# Redesigning a nanobody against a bacterial four helix bundle protein

The target is a four helix bundle protein from bacteria: MEERYSLTDQIRRSSRSVAANLAEAYRKRRYPKAFVSKLSDAEGEAAETQVWLQFARSFGYLSQDEEQHLSSLYDQIIGKIVTMINAPEKWSL

The starting nanobody, numbered sequentially along its chain like the target: EVQLVESGGGLVQPGGSLRLSCAASGRTGSPIFMGWYRQAPGKGRELVAGIIVKGSYTGYADSVKGRFTISRDNAKNTLYLQMNSLRPEDTAVYYCAFWIRVKEGLRRFIKQYWGQGTLVTVSS

Computed backbone of the complex, before any changes:
């Protein structure tokens, strides 16, 4: 079904964007505001991925157990990002 | 602040139709998702239909596919749900909800905004 493939592709794109924004944040550790900005972008993409997962579960593309498992991985990622955002100086050079 | 106000609910016979409206006001920003949820008495809230703004993609729960149509009017900042061939099991309070990207200071996050709900009763 075309809508299923489109949603799966968006999940893949948003999840990969989390990794890309984290890598960019790492390169910008010397600049606390830029570091936090890229971390906040990663947080936004992680939250967006969780929205897509809820949508996929609701429309029958994922089981409840699959959605809860995947969503919990993004909860862990978000938690680590928030820790870094709250103390950006600990990560800068 | 974003305010969402639903309207169009009511009592309808099985097989009938209703059109729900959700008027959005305030800072609607950059929404990523807009949807209709419903909650039957004693049950959890479930997603019925949604629009993924990125890619302009619409999706539906299996229970309503082919009967319900979600749409939006950007000029009126309004989200719609056309409900056809209604069944008693569609009886619920229907809520519209927006997920919106926001920036506050150094943080970017997704906020959820919910309307007050509109009751749809499908009964003989």
């Amino acid at each position: 079904m075309e809508e299923r493939y489109s949603l799966t592709d968006q999940i893949r794109r948003s999840s990969r964007s989390v990794a890309a924004n984290l890598a960019e944040a790492y390169r910008k550790r010397r600049y606390p505001k830029a570091f936090v900005s890229k971390l906040s972008d990663a947080e936004g993409e992680a939250a967006e991925t969780q929205v897509w997962l809820q949508f996929a579960r609701s429309f029958g593309y994922l089981s409840q157990d699959e959605e809860q498992h995947l969503s919990s991985l993004y909860d862990q990622i978000i938690g680590k990002i928030v820790t870094m955002i709250n103390a950006p100086e600990k990560w800068s050079l | 602040e974003v305010q969402l106000v639903e309207s169009g609910g009511g009592l309808v016979q099985p097989g009938g139709s209703l059109r729900l409206s959700c008027a959005a006001s305030g800072r609607t920003g950059s929404p990523i998702f807009m949807g209709w949820y419903r909650q039957a008495p004693g049950k959890g809230r479930e997603l019925v239909a949604g629009i993924i703004v990125k890619g302009s993609y619409t999706g539906y729960a299996d229970s309503v596919k082919g009967r319900f149509t979600i749409s939006r009017d950007n000029a009126k900042n309004t989200l719609y749900l056309q409900m056809n061939s209604l069944r008693p099991e569609d009886t619920a309070v229907y809520y519209c909800a927006f997920w919106i990207r926001v920036k506050e200071g150094l943080r970017r996050f997704i906020k959820q905004y919910w309307g007050q709900g509109t009751l749809v009763t499908v009964s003989s």

Nothing here is measured in a lab; every structure and every effect on binding is a model's prediction.

## Y57N and I110E

What do Y57N and I110E do to target engagement? They probably weaken it.

In CDR2, Asn57 hydrogen bonds to the target's Ser6 but loses the tyrosine's contact with Glu3. In CDR3, Ile110 rests against the target's Ala47, whereas Glu110 lies by Gly44 and Glu48. Despite a hydrogen bond to the Glu48 backbone, this brings two negative charges together, a plausible cost. The starting design stays.

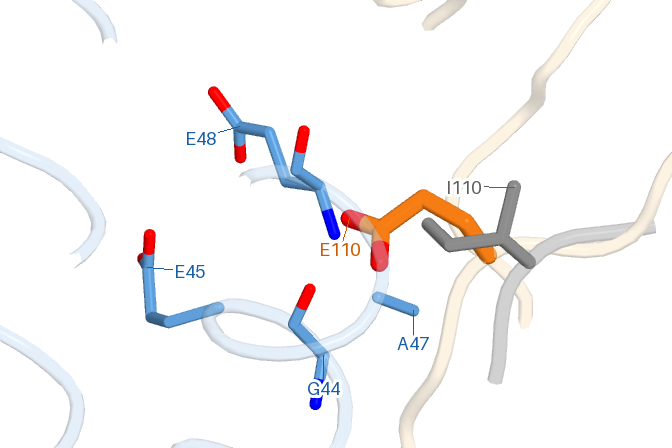
I110E beside the target's Gly44, Ala47 and Glu48, with the old side chain gray, the new one orange and target residues blue. Dashes in these pictures mark polar contacts in a single prediction; the text follows the consensus of the predictions, so the two can differ.

## Y57P and R108Y

Is there any binding benefit from Y57P with R108Y? The prediction is no benefit and no harm.

Pro57 keeps only the contact with the target's Ser6. In CDR3, Tyr108 gives up the arginine's salt bridge to Asp41 and lies against Ser40 and Gly44, its backbone hydrogen bond moving from Ser40 to Glu43. The binder's Arg101 gains a salt bridge to Glu45, which may compensate. Neither substitution is kept.

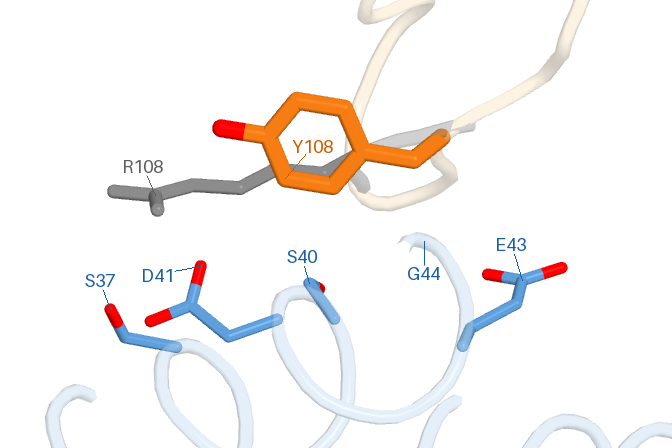
R108Y with the target's Ser40, Asp41, Glu43 and Gly44.

## R101T and L106I

After R101T and L106I, how well does the nanobody bind? Probably about as well as before.

Both sit in CDR3. Thr101 loses the arginine's salt bridge to the target's Glu48 and finds no lasting partner. Ile106 still touches Val36 but drops the backbone hydrogen bond to Ser40. Neither lost interaction seems essential, and the starting design remains the best design so far.

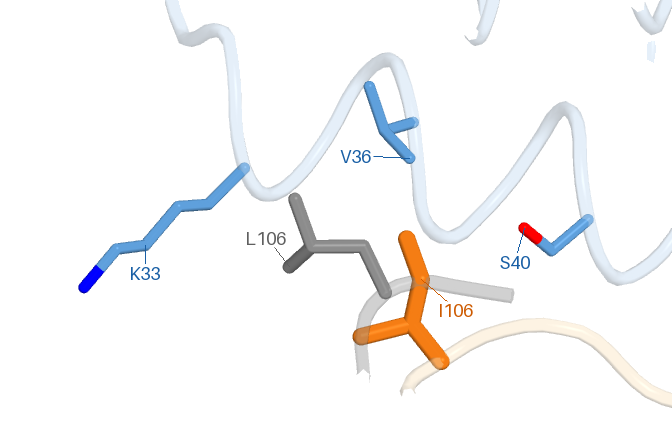
L106I near the target's Lys33, Val36 and Ser40.

## L106I and R108Y

Is combining L106I with R108Y likely to harm binding? No, it is predicted to be neutral.

This time Ile106 keeps the backbone bond to the target's Ser40 and reaches Ile85 as well as Val36. Tyr108 again trades the Asp41 salt bridge for contact with Ser40 and Gly44. The added packing may offset the lost charge pair. The pair is set aside.

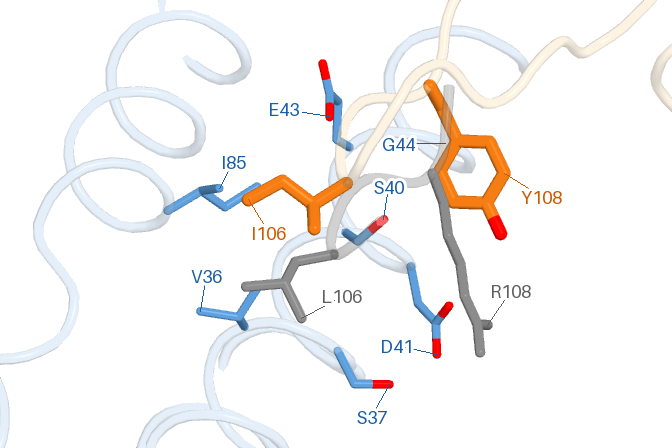
R108Y and L106I with the target's Val36, Ser40, Asp41, Gly44 and Ile85.

## I52M

Would I52M be a step backward? No, it is a predicted step forward.

Ile52 in CDR2 touches the target's Leu7 and Trp52. Met52 keeps both and adds Phe55. Methionine is longer and more flexible than isoleucine, and its sulfur sits comfortably against aromatic rings, so it probably fits this hydrophobic patch more fully. Further away, the binder's Arg107 gains packing against Glu43 and Val82. As the only change, I52M earns the credit and is carried forward.

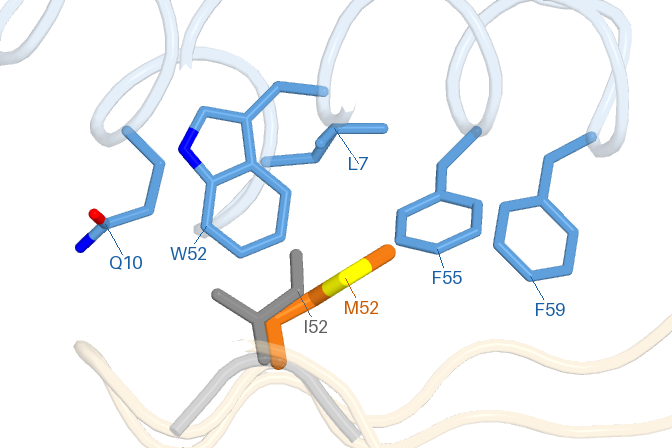
I52M among the target's Leu7, Trp52 and Phe55.

## I32V and R108K

Is the variant with I32V and R108K a stronger binder? Yes, it is predicted to be stronger.

In CDR1, Ile32 now lies against the target's Val51 and Trp52, while the smaller Val32 meets Glu48 and Val51. Lys108 reproduces the arginine's contacts, including the Asp41 salt bridge. Meanwhile the binder's Met52 gains Val51, and its Tyr57 gains Trp52 and Phe55. CDR2 may be settling more closely, though neither substitution can be credited alone. Both join the best design so far.

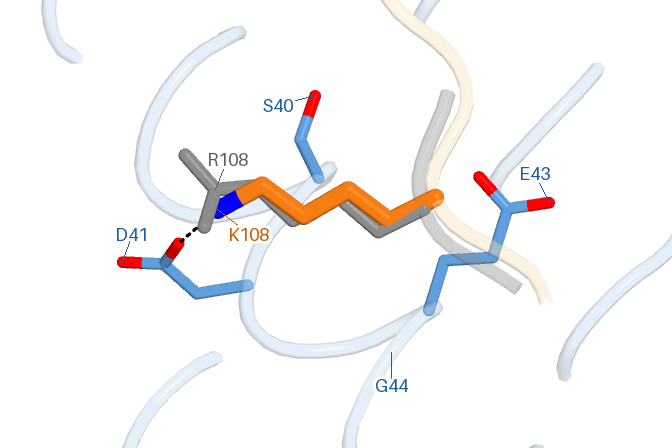
R108K beside the target's Ser40, Asp41 and Glu43.

## K54R, Y57I and L106P

How does target engagement respond to K54R, Y57I and L106P? It probably strengthens.

Lys54 in CDR2 only grazes the target. Arg54, with its broad guanidinium group, hydrogen bonds to Gln10 and forms a salt bridge with Glu48, although it also approaches the positive Arg13. Ile57 retains the target's Ser6, Trp52 and Phe55 while releasing Glu3 and Leu7. Pro106 loses Val36 but keeps Ile85 and the backbone bond to Ser40.

The new polar contacts are an appealing explanation, and proline may stiffen CDR3, but the effects cannot be separated. All three are kept.

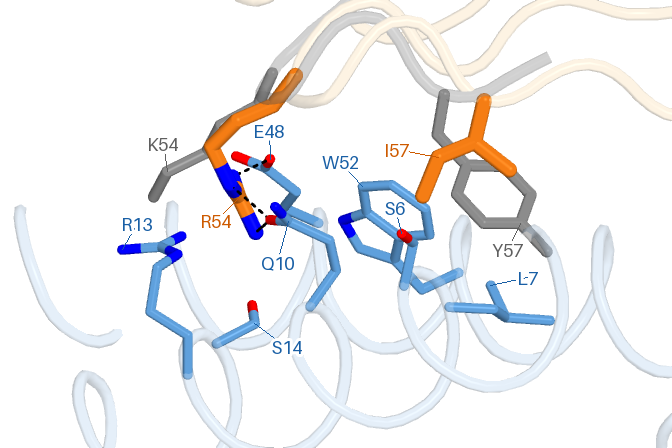
Y57I and K54R with the target's Ser6, Gln10, Arg13, Glu48 and Trp52.

## I57W and G59A

Do I57W and G59A bring any binding benefit? None; together they are a predicted liability.

Trp57 lies against the target's Glu3, Ser6 and Leu7, abandoning the isoleucine's contacts with Trp52 and Phe55. Also in CDR2, Ala59 touches the target's Glu3 and Phe59, where glycine hardly made contact. The binder's Val32 and Met52 both lose Val51, so the added bulk may shift the loops off their hydrophobic footing. Both substitutions are dropped.

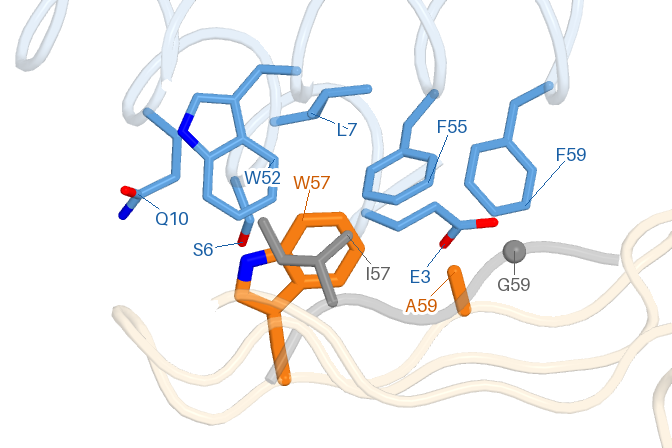
I57W and G59A with the target's Glu3, Leu7, Trp52, Phe55 and Phe59.

## G59F and R101I

With G59F and R101I, how well does the nanobody bind? Probably less well than before.

The binder's new Phe59 reaches the target's Glu3, Leu7 and Phe59, but its Met52 loses Val51 and Phe55, and its Val32 loses Val51. Ile101 forfeits the Glu48 salt bridge. Since the R101T trial tolerates that loss, crowding at position 59 is the likelier culprit. The best design so far stands.

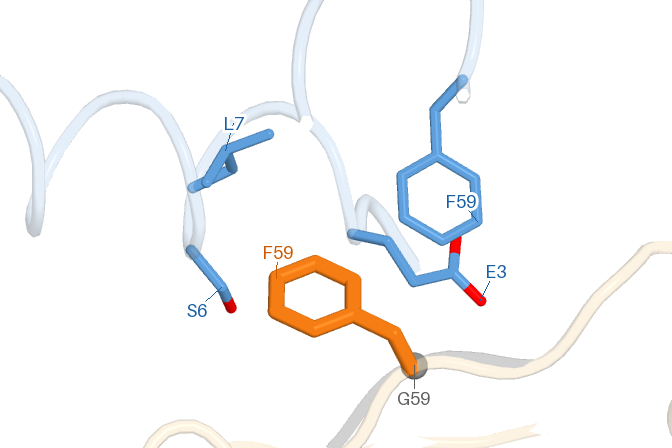
G59F near the target's Glu3, Leu7 and Phe59, with the old binder laid onto the new pose.

## G50I and I110L

Are G50I and I110L likely to harm binding? Yes, the prediction is that they do.

Gly50 in CDR2 only brushes the target's Phe55 and Phe59, while Ile50 presses against both. Leu110 keeps Glu48 but exchanges Ala47 for Val51. The binder's Phe33 gains contacts too, yet Val32 and Met52 lose Val51, and Ile57 loses Phe55. Filling the space beside a glycine may again displace well-seated neighbors. Neither change is kept.

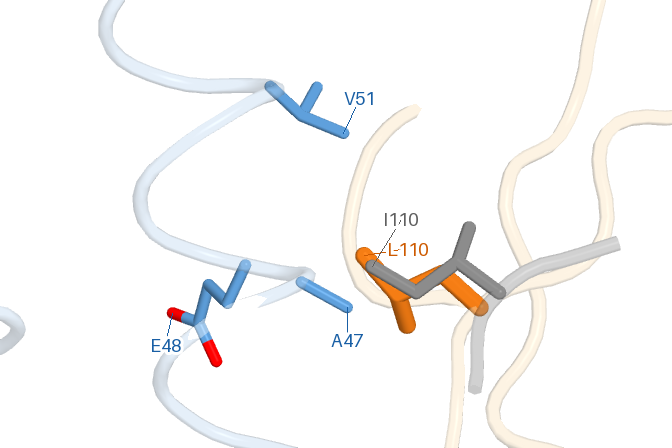
I110L beside the target's Ala47, Glu48 and Val51.

## V32I, F33N and I110D

Would V32I, F33N and I110D set the binder back? Yes, predicted binding worsens sharply.

Ile32 keeps the target's Glu48 but loses Val51. Next to it in CDR1, Asn33 touches Val51 and hydrogen bonds to Trp52, but the ring-to-ring contact with Phe55 is gone. Asp110 replaces the isoleucine's packing against Ala47 and Glu48 with a negative charge near Glu48. Lost aromatic packing and charge repulsion could both contribute, and the variant is discarded.

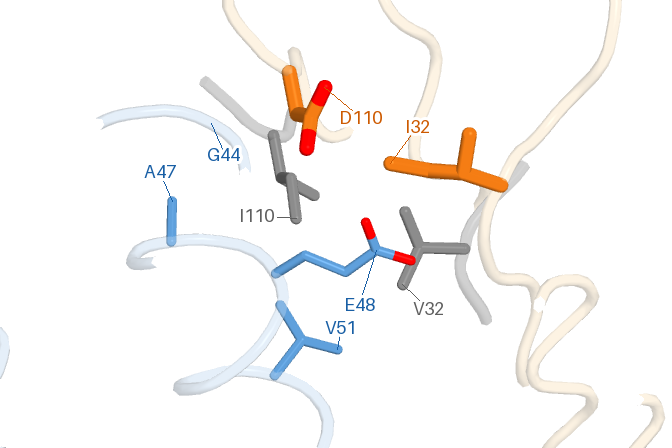
I110D and V32I with the target's Ala47, Glu48 and Val51.

## M52I, I57Y and K108S

Does the variant with M52I, I57Y and K108S bind more strongly? No, it is predicted to be weaker.

The first two restore starting residues. Ile52 touches the target's Leu7 and Trp52 but misses Val51 and Phe55, and Tyr57 holds only Ser6. Ser108 hydrogen bonds to Ser40 but loses the Asp41 salt bridge. The R108Y trials absorb that loss, so thinner CDR2 packing is the more likely cause, consistent with the earlier gain from I52M. The best design so far is unchanged.

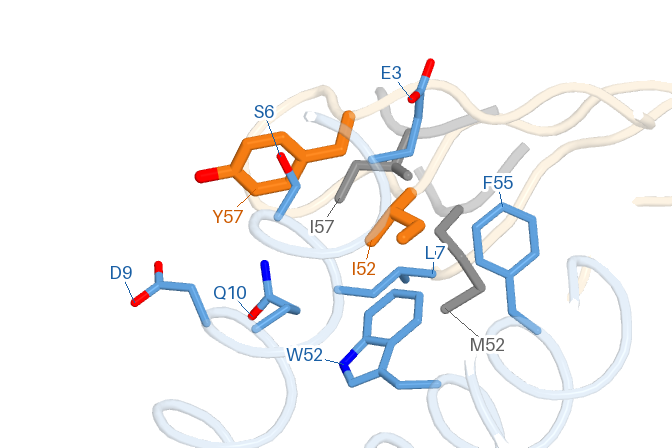
I57Y and M52I with the target's Ser6, Leu7, Trp52 and Phe55.

## G29V and W99K

What happens to target engagement with G29V and W99K? It probably gets stronger.

Position 29 in CDR1 has no consistent target partner as either glycine or valine, so contacts cannot explain any effect there. In CDR3, Trp99 lies against the target's Val51 and Gln54. Lys99 keeps Val51 and hydrogen bonds to Gln54, while the binder's Ile110 gains Val51. Lysine's greasy stem and polar tip may suit this mixed surface, though the credit cannot be divided. Both substitutions are carried forward.

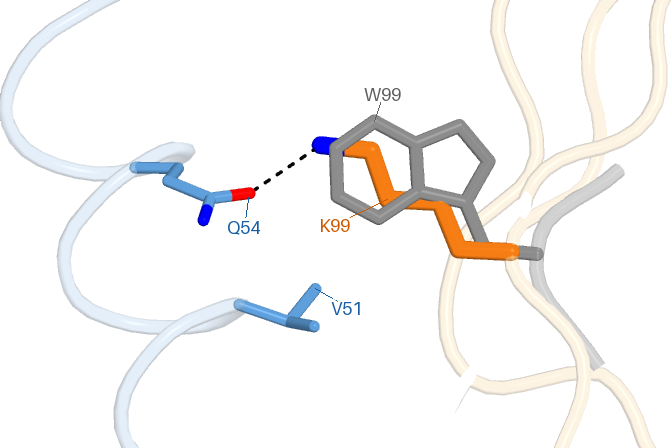
W99K beside the target's Val51 and Gln54.

## V102I and P106T

Is anything gained from V102I and P106T? The model predicts neither gain nor loss.

Position 102 in CDR3 stays clear of the target with either residue. Thr106 touches the target's Val36 in place of Ile85 and preserves the backbone bond to Ser40. That bond needs no particular side chain, which may explain the tolerance. Neither change is adopted.

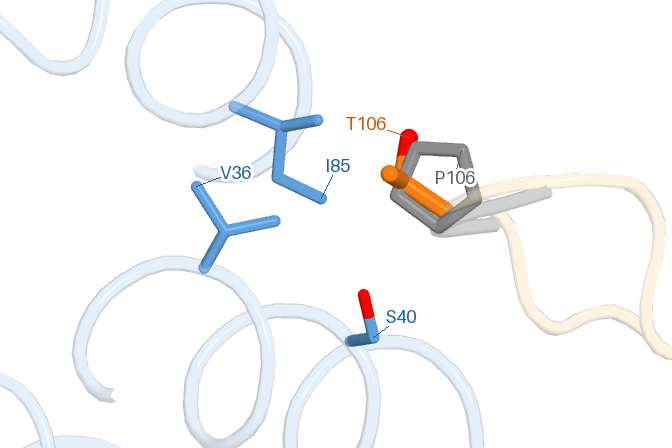
P106T with the target's Val36, Ser40 and Ile85.

## V32Y, P106K and R107Q

After V32Y, P106K and R107Q, how well does the nanobody bind? Probably far less well than before.

Tyr32 keeps the target's Glu48 but loses Val51. Lys106 leaves Ser40 and Ile85 for the target's Lys33. Arg107 has a salt bridge to Glu43 and lies against Val82, whereas Gln107 merely skims Val36. This stretch of CDR3 appears to lose its anchorage, although no single substitution can be blamed. All three are rejected.

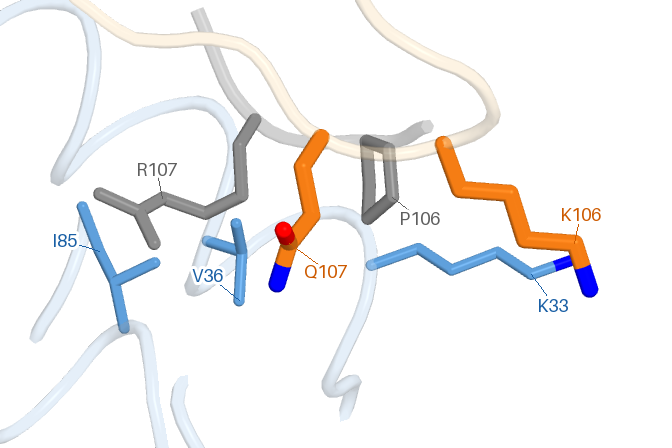
R107Q and P106K near the target's Lys33, Val36 and Ile85, with the old binder laid onto the new pose.

## R101L and F109Y

Are R101L and F109Y likely to hurt binding? No, they are probably neutral.

Leu101 exchanges the salt bridge to the target's Glu48 for contact with Gly44, again suggesting that this bridge is dispensable. Position 109 in CDR3 only brushes Ala47, with or without the added hydroxyl. The best design so far stays.

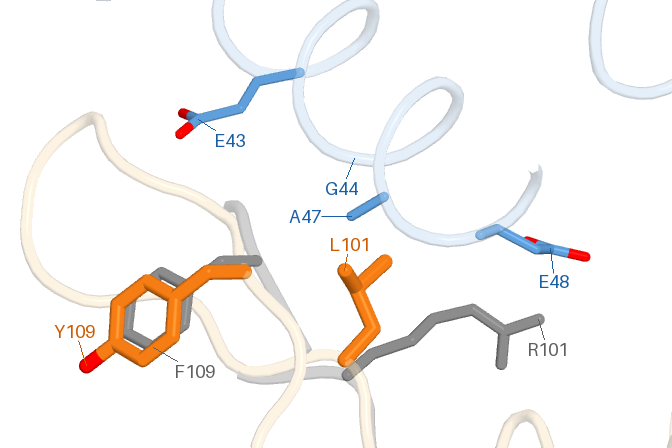
R101L and F109Y with the target's Gly44, Ala47 and Glu48.

## The overall best design

The best design carries G29V, I32V, I52M, K54R, Y57I, W99K, L106P and R108K. It is predicted to bind far better than the start, with a confidently modelled interface.

Its sequence: EVQLVESGGGLVQPGGSLRLSCAASGRTVSPVFMGWYRQAPGKGRELVAGIMVRGSITGYADSVKGRFTISRDNAKNTLYLQMNSLRPEDTAVYYCAFKIRVKEGPRKFIKQYWGQGTLVTVSS

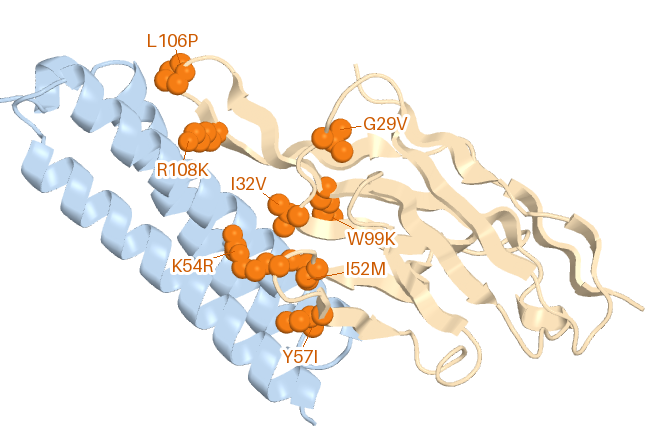
The final complex, with the target pale blue, the binder pale orange and side chains that differ from the start as orange spheres.

## What this target wants from a binder

The predictions favor well-fitted hydrophobic cover over the target's Val51, Trp52 and Phe55. On the binder, that means a flexible methionine at 52, the only gain isolated by a single substitution, supported by compact Val32 and Ile57 and aromatic Phe33. Ile110 extends the cover to the target's Ala47.

Around that patch, they favor long, positive side chains. The binder's Arg54 pairs with the target's Glu48, Arg107 with Glu43 and Lys108 with Asp41, while Lys99 hydrogen bonds to Gln54. The charge at 101 appears optional, and tyrosine is tolerated at 108. Binder position 106 accepts leucine, isoleucine, proline or threonine, usually with its backbone bonded to the target's Ser40.

The patterns to avoid all come from combined substitutions, so they are less certain. Predicted binding falls in variants that put an acid at binder position 110 near the target's Glu48, enlarge Gly50 or Gly59, replace Phe33 with asparagine, or break the contacts of 106 and 107 together. Extra contacts seem to help little when they come at the expense of the hydrophobic patch.